Client: The target is protein vraC from Bacillales: MPHYLKDGHEQQEMVFHKKDVEAYNQLFKRSNSTDVSPLYCASLWPEFELFKPFISTNLLLKSTEIEQYHPLKIDVIYQVRLTLIEQKKIRQFIKYSFEMKINKNRTNCIYIMQTFLEKV

The starting minibinder is: DQFAKLYPLLQAIAQEAIVAKYSKKNKEVNLPYLHILIKKNKKGEERIKIRINNSEEIYLFAQDFAKSKIGEPITLEILQELLKKFKEEF

Here is the predicted structure of the unmutated complex.
Amino acid sequence: MPHYLKDGHEQQEMVFHKKDVEAYNQLFKRSNSTDVSPLYCASLWPEFELFKPFISTNLLLKSTEIEQYHPLKIDVIYQVRLTLIEQKKIRQFIKYSFEMKINKNRTNCIYIMQTFLEKV
Amino acid sequence: DQFAKLYPLLQAIAQEAIVAKYSKKNKEVNLPYLHILIKKNKKGEERIKIRINNSEEIYLFAQDFAKSKIGEPITLEILQELLKKFKEEF
Repeated sequence: MPHYLKDGHEQQEMVFHKKDVEAYNQLFKRSNSTDVSPLYCASLWPEFELFKPFISTNLLLKSTEIEQYHPLKIDVIYQVRLTLIEQKKIRQFIKYSFEMKINKNRTNCIYIMQTFLEKV
Repeated sequence: DQFAKLYPLLQAIAQEAIVAKYSKKNKEVNLPYLHILIKKNKKGEERIKIRINNSEEIYLFAQDFAKSKIGEPITLEILQELLKKFKEEF
């Protein structure tokens, strides 16, 4: 219980740097080297203090849900909000659901939700 | 540490590789270890839903890979090796 968070959230300004995005896209031989993948964005959870207590646990990713409303641009400042929207004990597991919203000028560009299970 | 940096990237790379392979052909893909659903609405907004059934195997794979790369910077070559080994294993 001491490490459980309810209704917690964290917001950061983030930039998807050209170099990092191009390196990621090169893995998949993409013709558009500057396209910012929502799944790449999802990999940035560890940049948040909200998520850091969970990185060293046996946290198993079970699902990812993505809604993309607008494409993201490299080298642009976005407001990224990470929210722990569910933390529930289910027998020998704890279920965590994290929501990431990526916004520009009050417009939501990407919604990501990822659900994890921790074995207790 | 090395695992903390690699595991999120591996998760993104694994999911990306599978989505890229199947998304052009099907709106729904049901594999023994992975279920993918892709929808577009009338505005062209895309929704992707991925469910992973072999999460523990992927976690252990990431852990073993990170151990083999202790002290090495995460470079494009390391990520290319990660993707290659992931495809061989899964």

Consultant: Every structure and every effect on binding here is a computational prediction, not a measurement.

Client: What does Arg47→Gly do? In the binder's third strand, Arg47 forms a salt bridge with target Glu67.

Consultant: It gives a predicted loss, so the start remains the current lead. Glycine only grazes target Gln68 and Tyr69. Binder Lys39 takes over the bridge, so the cost may lie in glycine's flexibility, which suits strands poorly.

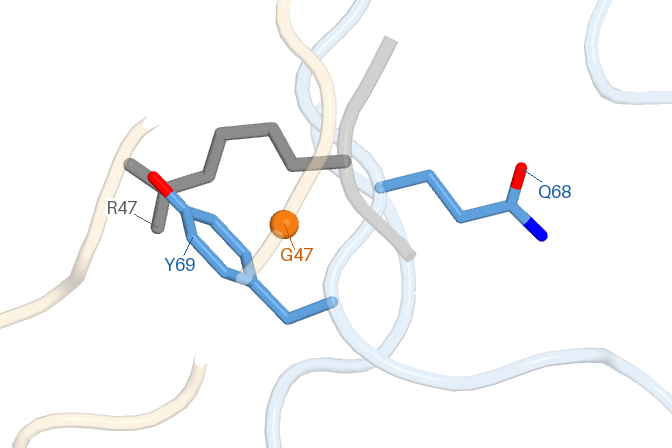
Arg47→Gly near target Gln68 and Tyr69, with the old residue gray, the new one orange and the target's residues blue. Each close-up shows one of several predicted models, with close polar atoms joined by dashes; the description keeps to bonds found in a majority of the models.

Client: And Ile13→Met, in the first helix, against target Leu27 and Phe28?

Consultant: It is computed to be neutral and is not kept. Methionine touches the same pair, apparently an equivalent hydrophobic fit.

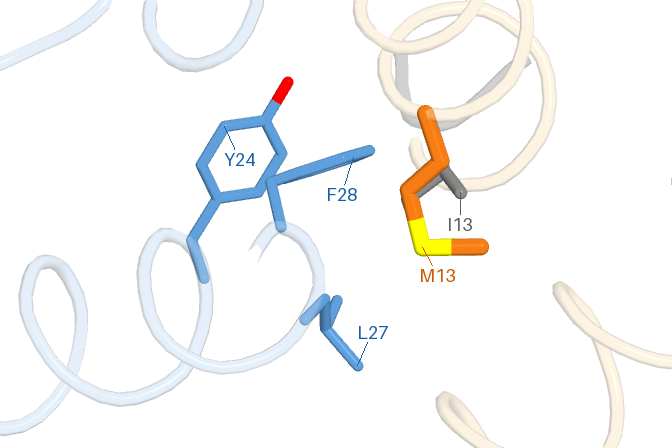
Ile13→Met beside target Tyr24, Leu27 and Phe28.

Client: Tyr59→Arg replaces a second-helix residue that hydrogen-bonds to target Asn58 and rests on Leu60.

Consultant: The calculation favors it, making this mutant the current lead. Arginine lies along target Leu60 and Lys62, while binder Lys49 and Arg51 gain salt bridges to target Glu67 and Glu65, respectively. The benefit may therefore be partly indirect.

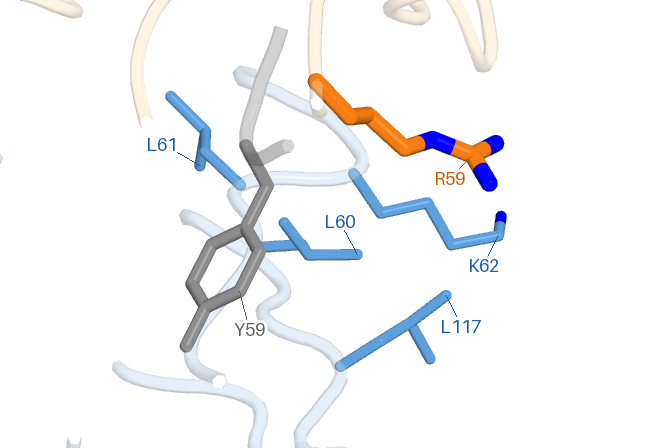
Tyr59→Arg with target Leu60, Leu61, Lys62 and Leu117.

Client: What about Arg47→Gln + Leu82→Phe? Arg47 now leans on target Tyr69; Leu82, in the binder's third helix, has no lasting target contact.

Consultant: A predicted gain, and both edits carry forward. Gln47 merely brushes target Gln68 and Tyr69, and Phe82 also lacks a steady partner. The contacts don't explain the result, and neither edit can be credited alone.

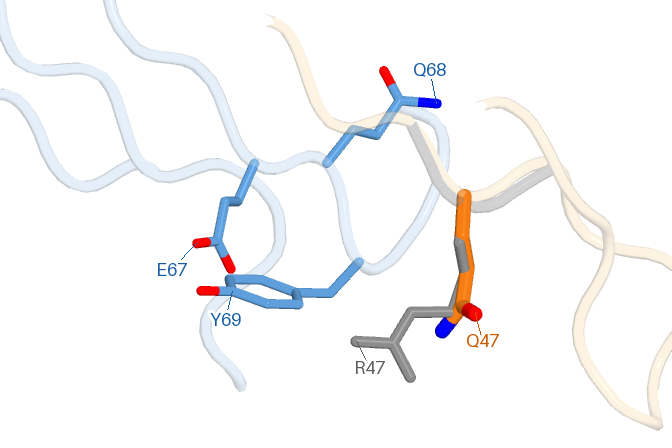
Arg47→Gln beside target Glu67, Gln68 and Tyr69.

Client: How does Glu16→Trp fare? This first-helix glutamate hydrogen-bonds to target Tyr24 and Ser37 and pairs with Arg30.

Consultant: It is strongly disfavored by the calculation and is dropped. Tryptophan reaches target Tyr40 and Ser43 and bonds to the Leu39 backbone, but gives up those polar links. Extra bulk probably cannot replace a matched network of charge and hydrogen bonds.

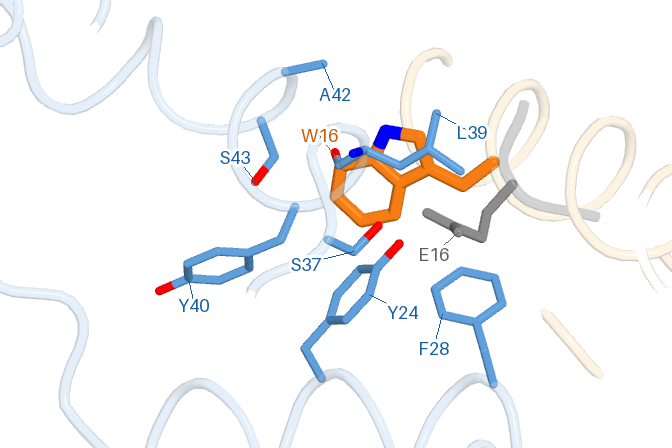
Glu16→Trp among target Tyr24, Phe28, Ser37, Leu39, Tyr40 and Ser43.

Client: Take Pro8→Phe + Asn53→Lys. The first-helix proline sits on target Ser43 and Pro46; the strand asparagine skims target Lys62 and Ser63.

Consultant: The prediction hardly moves, so the current lead stands. Phe8 extends to target Trp45, Phe51 and Phe116, while Lys53 stays peripheral. More contact need not mean a better design.

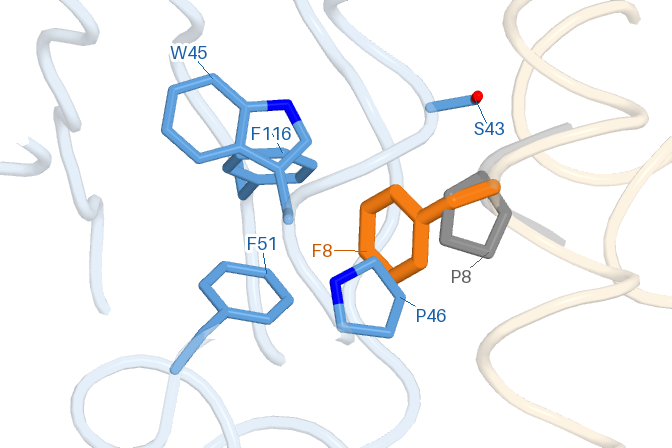
Pro8→Phe with target Ser43, Trp45, Pro46, Phe51 and Phe116.

Client: And Asn54→Asp, in a binder loop that hydrogen-bonds to the backbone of target Leu61 and Lys62?

Consultant: Neutral in the calculation, and not adopted. Aspartate loses the Leu61 bond but keeps the backbone pairing with Lys62, which plausibly matters more.

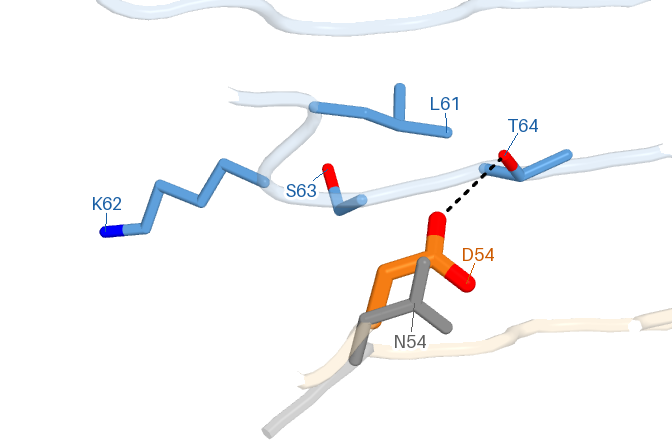
Asn54→Asp along target Leu61, Lys62, Ser63 and Thr64.

Client: Gln11→Phe + Ile13→Phe changes the first helix where Gln11 meets target Leu61 and Ile13 meets target Leu27 and Phe28.

Consultant: That mutant brings a large predicted loss and is set aside. The rings keep those partners and Phe13 adds target Tyr24, but binder Leu9 and Ala12 lose their hold on Tyr24. Crowding is a possible cause, from either edit or both.

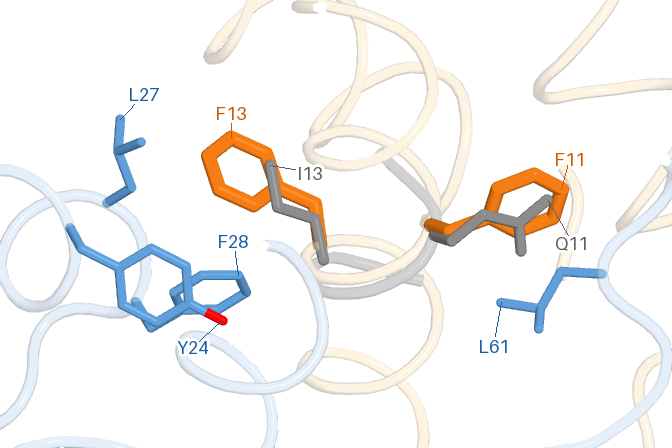
Gln11→Phe + Ile13→Phe with target Tyr24, Leu27, Phe28 and Leu61.

Client: What of Ile50→Asn, where the binder's third strand pairs with the backbone of target Ile66?

Consultant: No appreciable change is predicted, and isoleucine stays. Asparagine preserves the pairing, presumably because main-chain hydrogen bonds need no particular side chain.

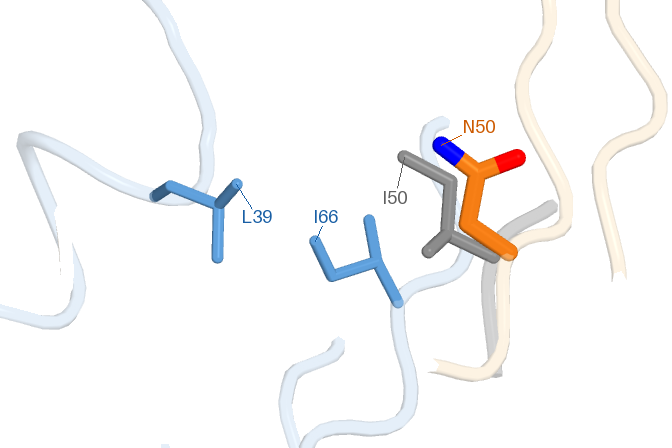
Ile50→Asn near target Leu39 and Ile66.

Client: Does Leu79→Ile matter? This third-helix leucine touches target Leu27.

Consultant: It is computed to be about even and is left behind. Isoleucine covers Leu27 too, as expected of a similar hydrophobic side chain.

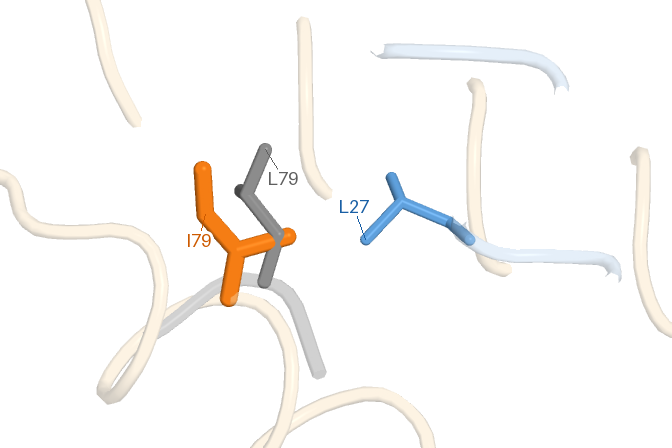
Leu79→Ile beside target Leu27.

Client: And Pro8→Tyr alone, at the contact with target Ser43 and Pro46?

Consultant: The calculation is indifferent, so proline remains. Tyrosine adds target Phe51 and Phe116, much as phenylalanine does, suggesting that this patch accepts a ring without rewarding it.

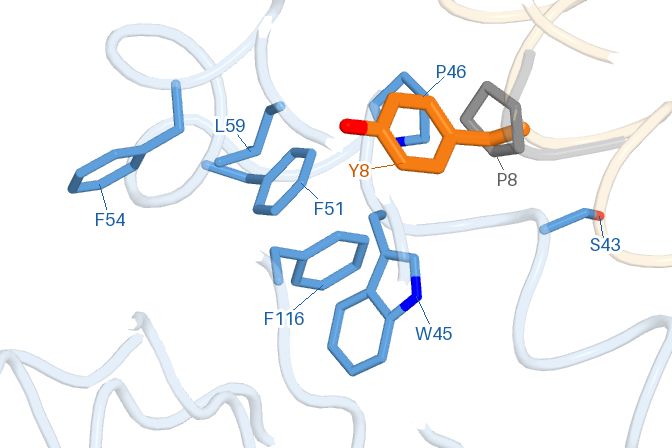
Pro8→Tyr among target Ser43, Trp45, Pro46, Phe51 and Phe116.

Client: Consider Ala17→Tyr + Ile50→Tyr. Ala17, in the first helix, just reaches target Phe28; Ile50 has its backbone pairing with target Ile66.

Consultant: The pair is computed to be favorable and joins the current lead. Tyr17 remains marginal, whereas Tyr50 keeps the pairing and settles against target Leu39 and Ile66. Covering that hydrophobic surface could explain the gain, though neither edit is isolated.

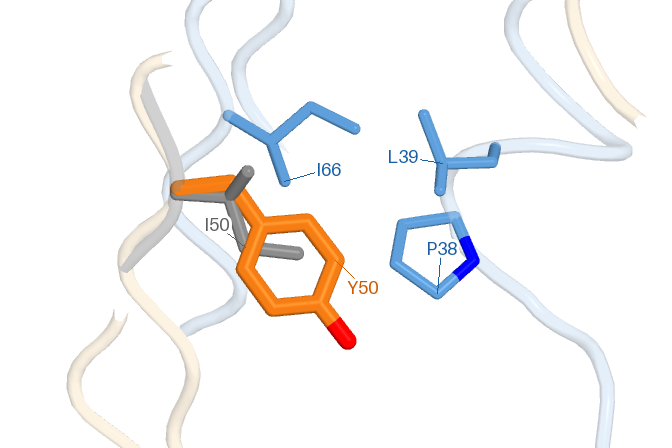
Ile50→Tyr with target Pro38, Leu39 and Ile66.

Client: How about Asn54→Ile + Leu79→Phe? The asparagine bonds to target Leu61 and Lys62, and the leucine contacts target Leu27.

Consultant: There is neither a predicted gain nor a loss, and neither edit is kept. Ile54 retains the Lys62 backbone pairing and Phe79 still meets Leu27, so both positions seem permissive.

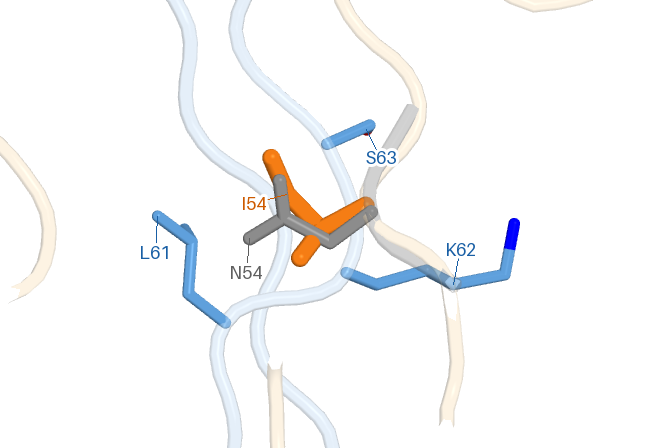
Asn54→Ile beside target Leu61, Lys62 and Ser63.

Client: And Pro8→Asn + Gln47→Ile? Pro8 now contacts target Ser43, Trp45 and Pro46; Gln47 lightly touches target Gln68 and Tyr69.

Consultant: This mutant is computed to be highly unfavorable and is discarded. Asn8 loses Trp45, while Ile47 rests against Tyr69. A polar residue may suit that largely nonpolar patch less than proline or a ring does, but Ile47 could also contribute.

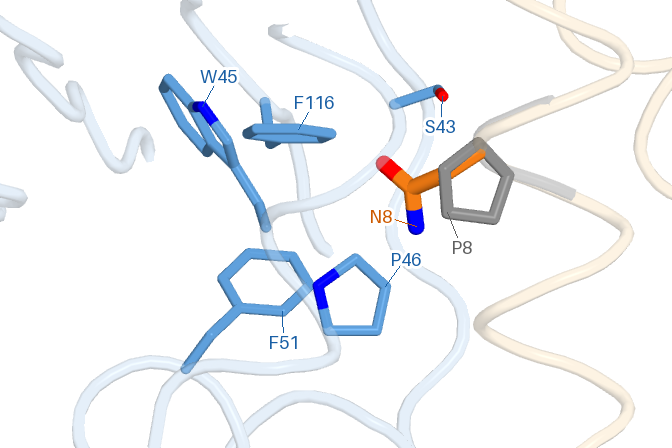
Pro8→Asn with target Ser43, Trp45, Pro46, Phe51 and Phe116.

Client: What happens with Glu45→Lys + Lys67→Met? The strand glutamate hydrogen-bonds to target His70 and touches Pro71; the second-helix lysine contacts target Thr57.

Consultant: A large predicted loss leaves the current lead in place. Neither new residue holds on to the target, and binder Tyr7 loses target Leu59. Releasing contacts at both ends of the target strand may be responsible, though the edits' shares are unknown.

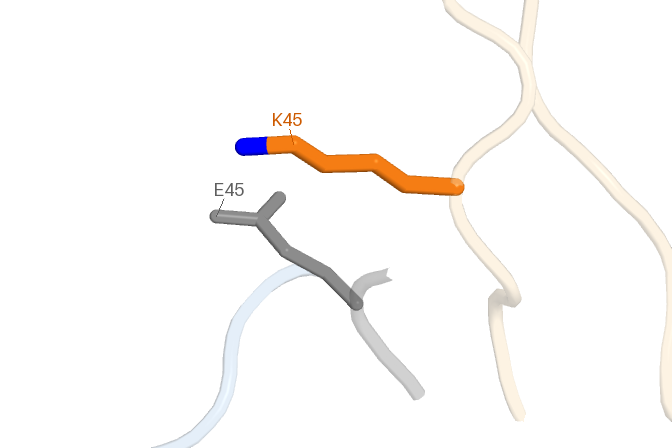
Glu45→Lys, with no target residue near enough to draw.

Client: And Tyr7→Leu + Glu16→Asp, in the first helix? Tyr7 bonds to the backbone of target Leu59 and Leu61; Glu16 engages target Tyr24, Ser37 and Arg30.

Consultant: It comes out roughly level in the calculation and is not retained. Leu7 scarcely reaches Leu59, but Asp16 keeps the hydrogen bonds and salt bridge. That suggests the carboxylate matters more than side-chain length, and that the tyrosine's bonds are dispensable here.

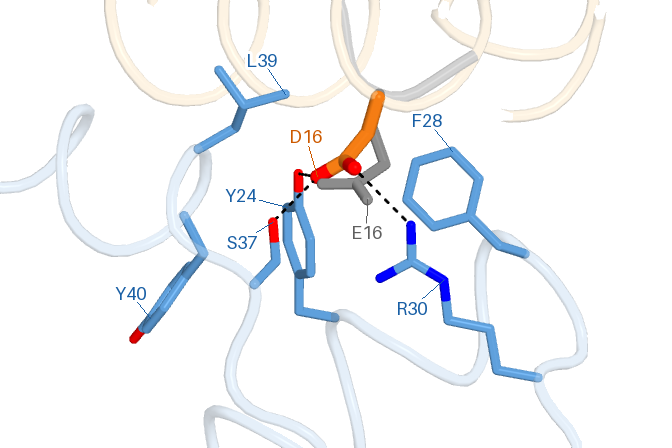
Glu16→Asp among target Tyr24, Phe28, Arg30, Ser37, Leu39 and Tyr40.

Client: Which design ranks highest overall?

Consultant: The one carrying Ala17→Tyr + Arg47→Gln + Ile50→Tyr + Tyr59→Arg + Leu82→Phe, a large predicted gain over the start with a confidently modelled interface: DQFAKLYPLLQAIAQEYIVAKYSKKNKEVNLPYLHILIKKNKKGEEQIKYRINNSEEIRLFAQDFAKSKIGEPITLEILQEFLKKFKEEF

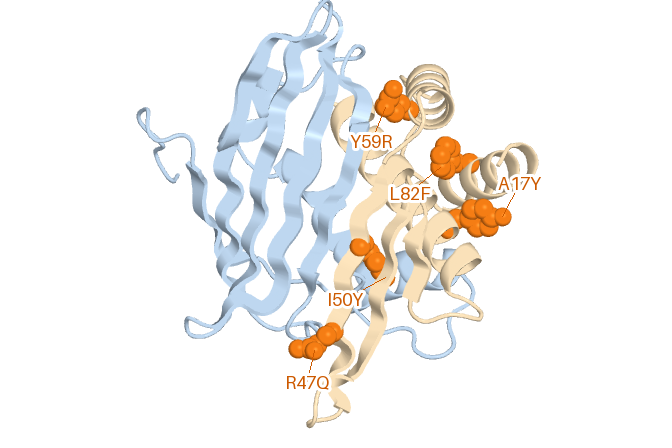
The whole final complex, with the target pale blue, the binder pale orange and side chains that differ from the start as orange spheres.

Client: So what does this target want from a binder?

Consultant: The predictions favor a binder strand and loop whose residues 48, 50, 52 and 54 pair with the target backbone from Gln68 to Lys62. In the top design, binder Tyr50 covers hydrophobic surface, Arg51 meets target Glu65, and Arg59 lies along target Leu60 and Lys62. On the binder's helices, they favor an acid at 16 for target Tyr24, Arg30 and Ser37, proline or a ring at 8, and hydrophobic residues at 13, 79 and 83 around target Leu27.

They disfavor glycine at binder position 47 and tryptophan at 16. With less certainty about the individual edits, which come in pairs, they also argue against phenylalanines at both 11 and 13, asparagine at 8, and giving up the contacts of binder Glu45 and Lys67.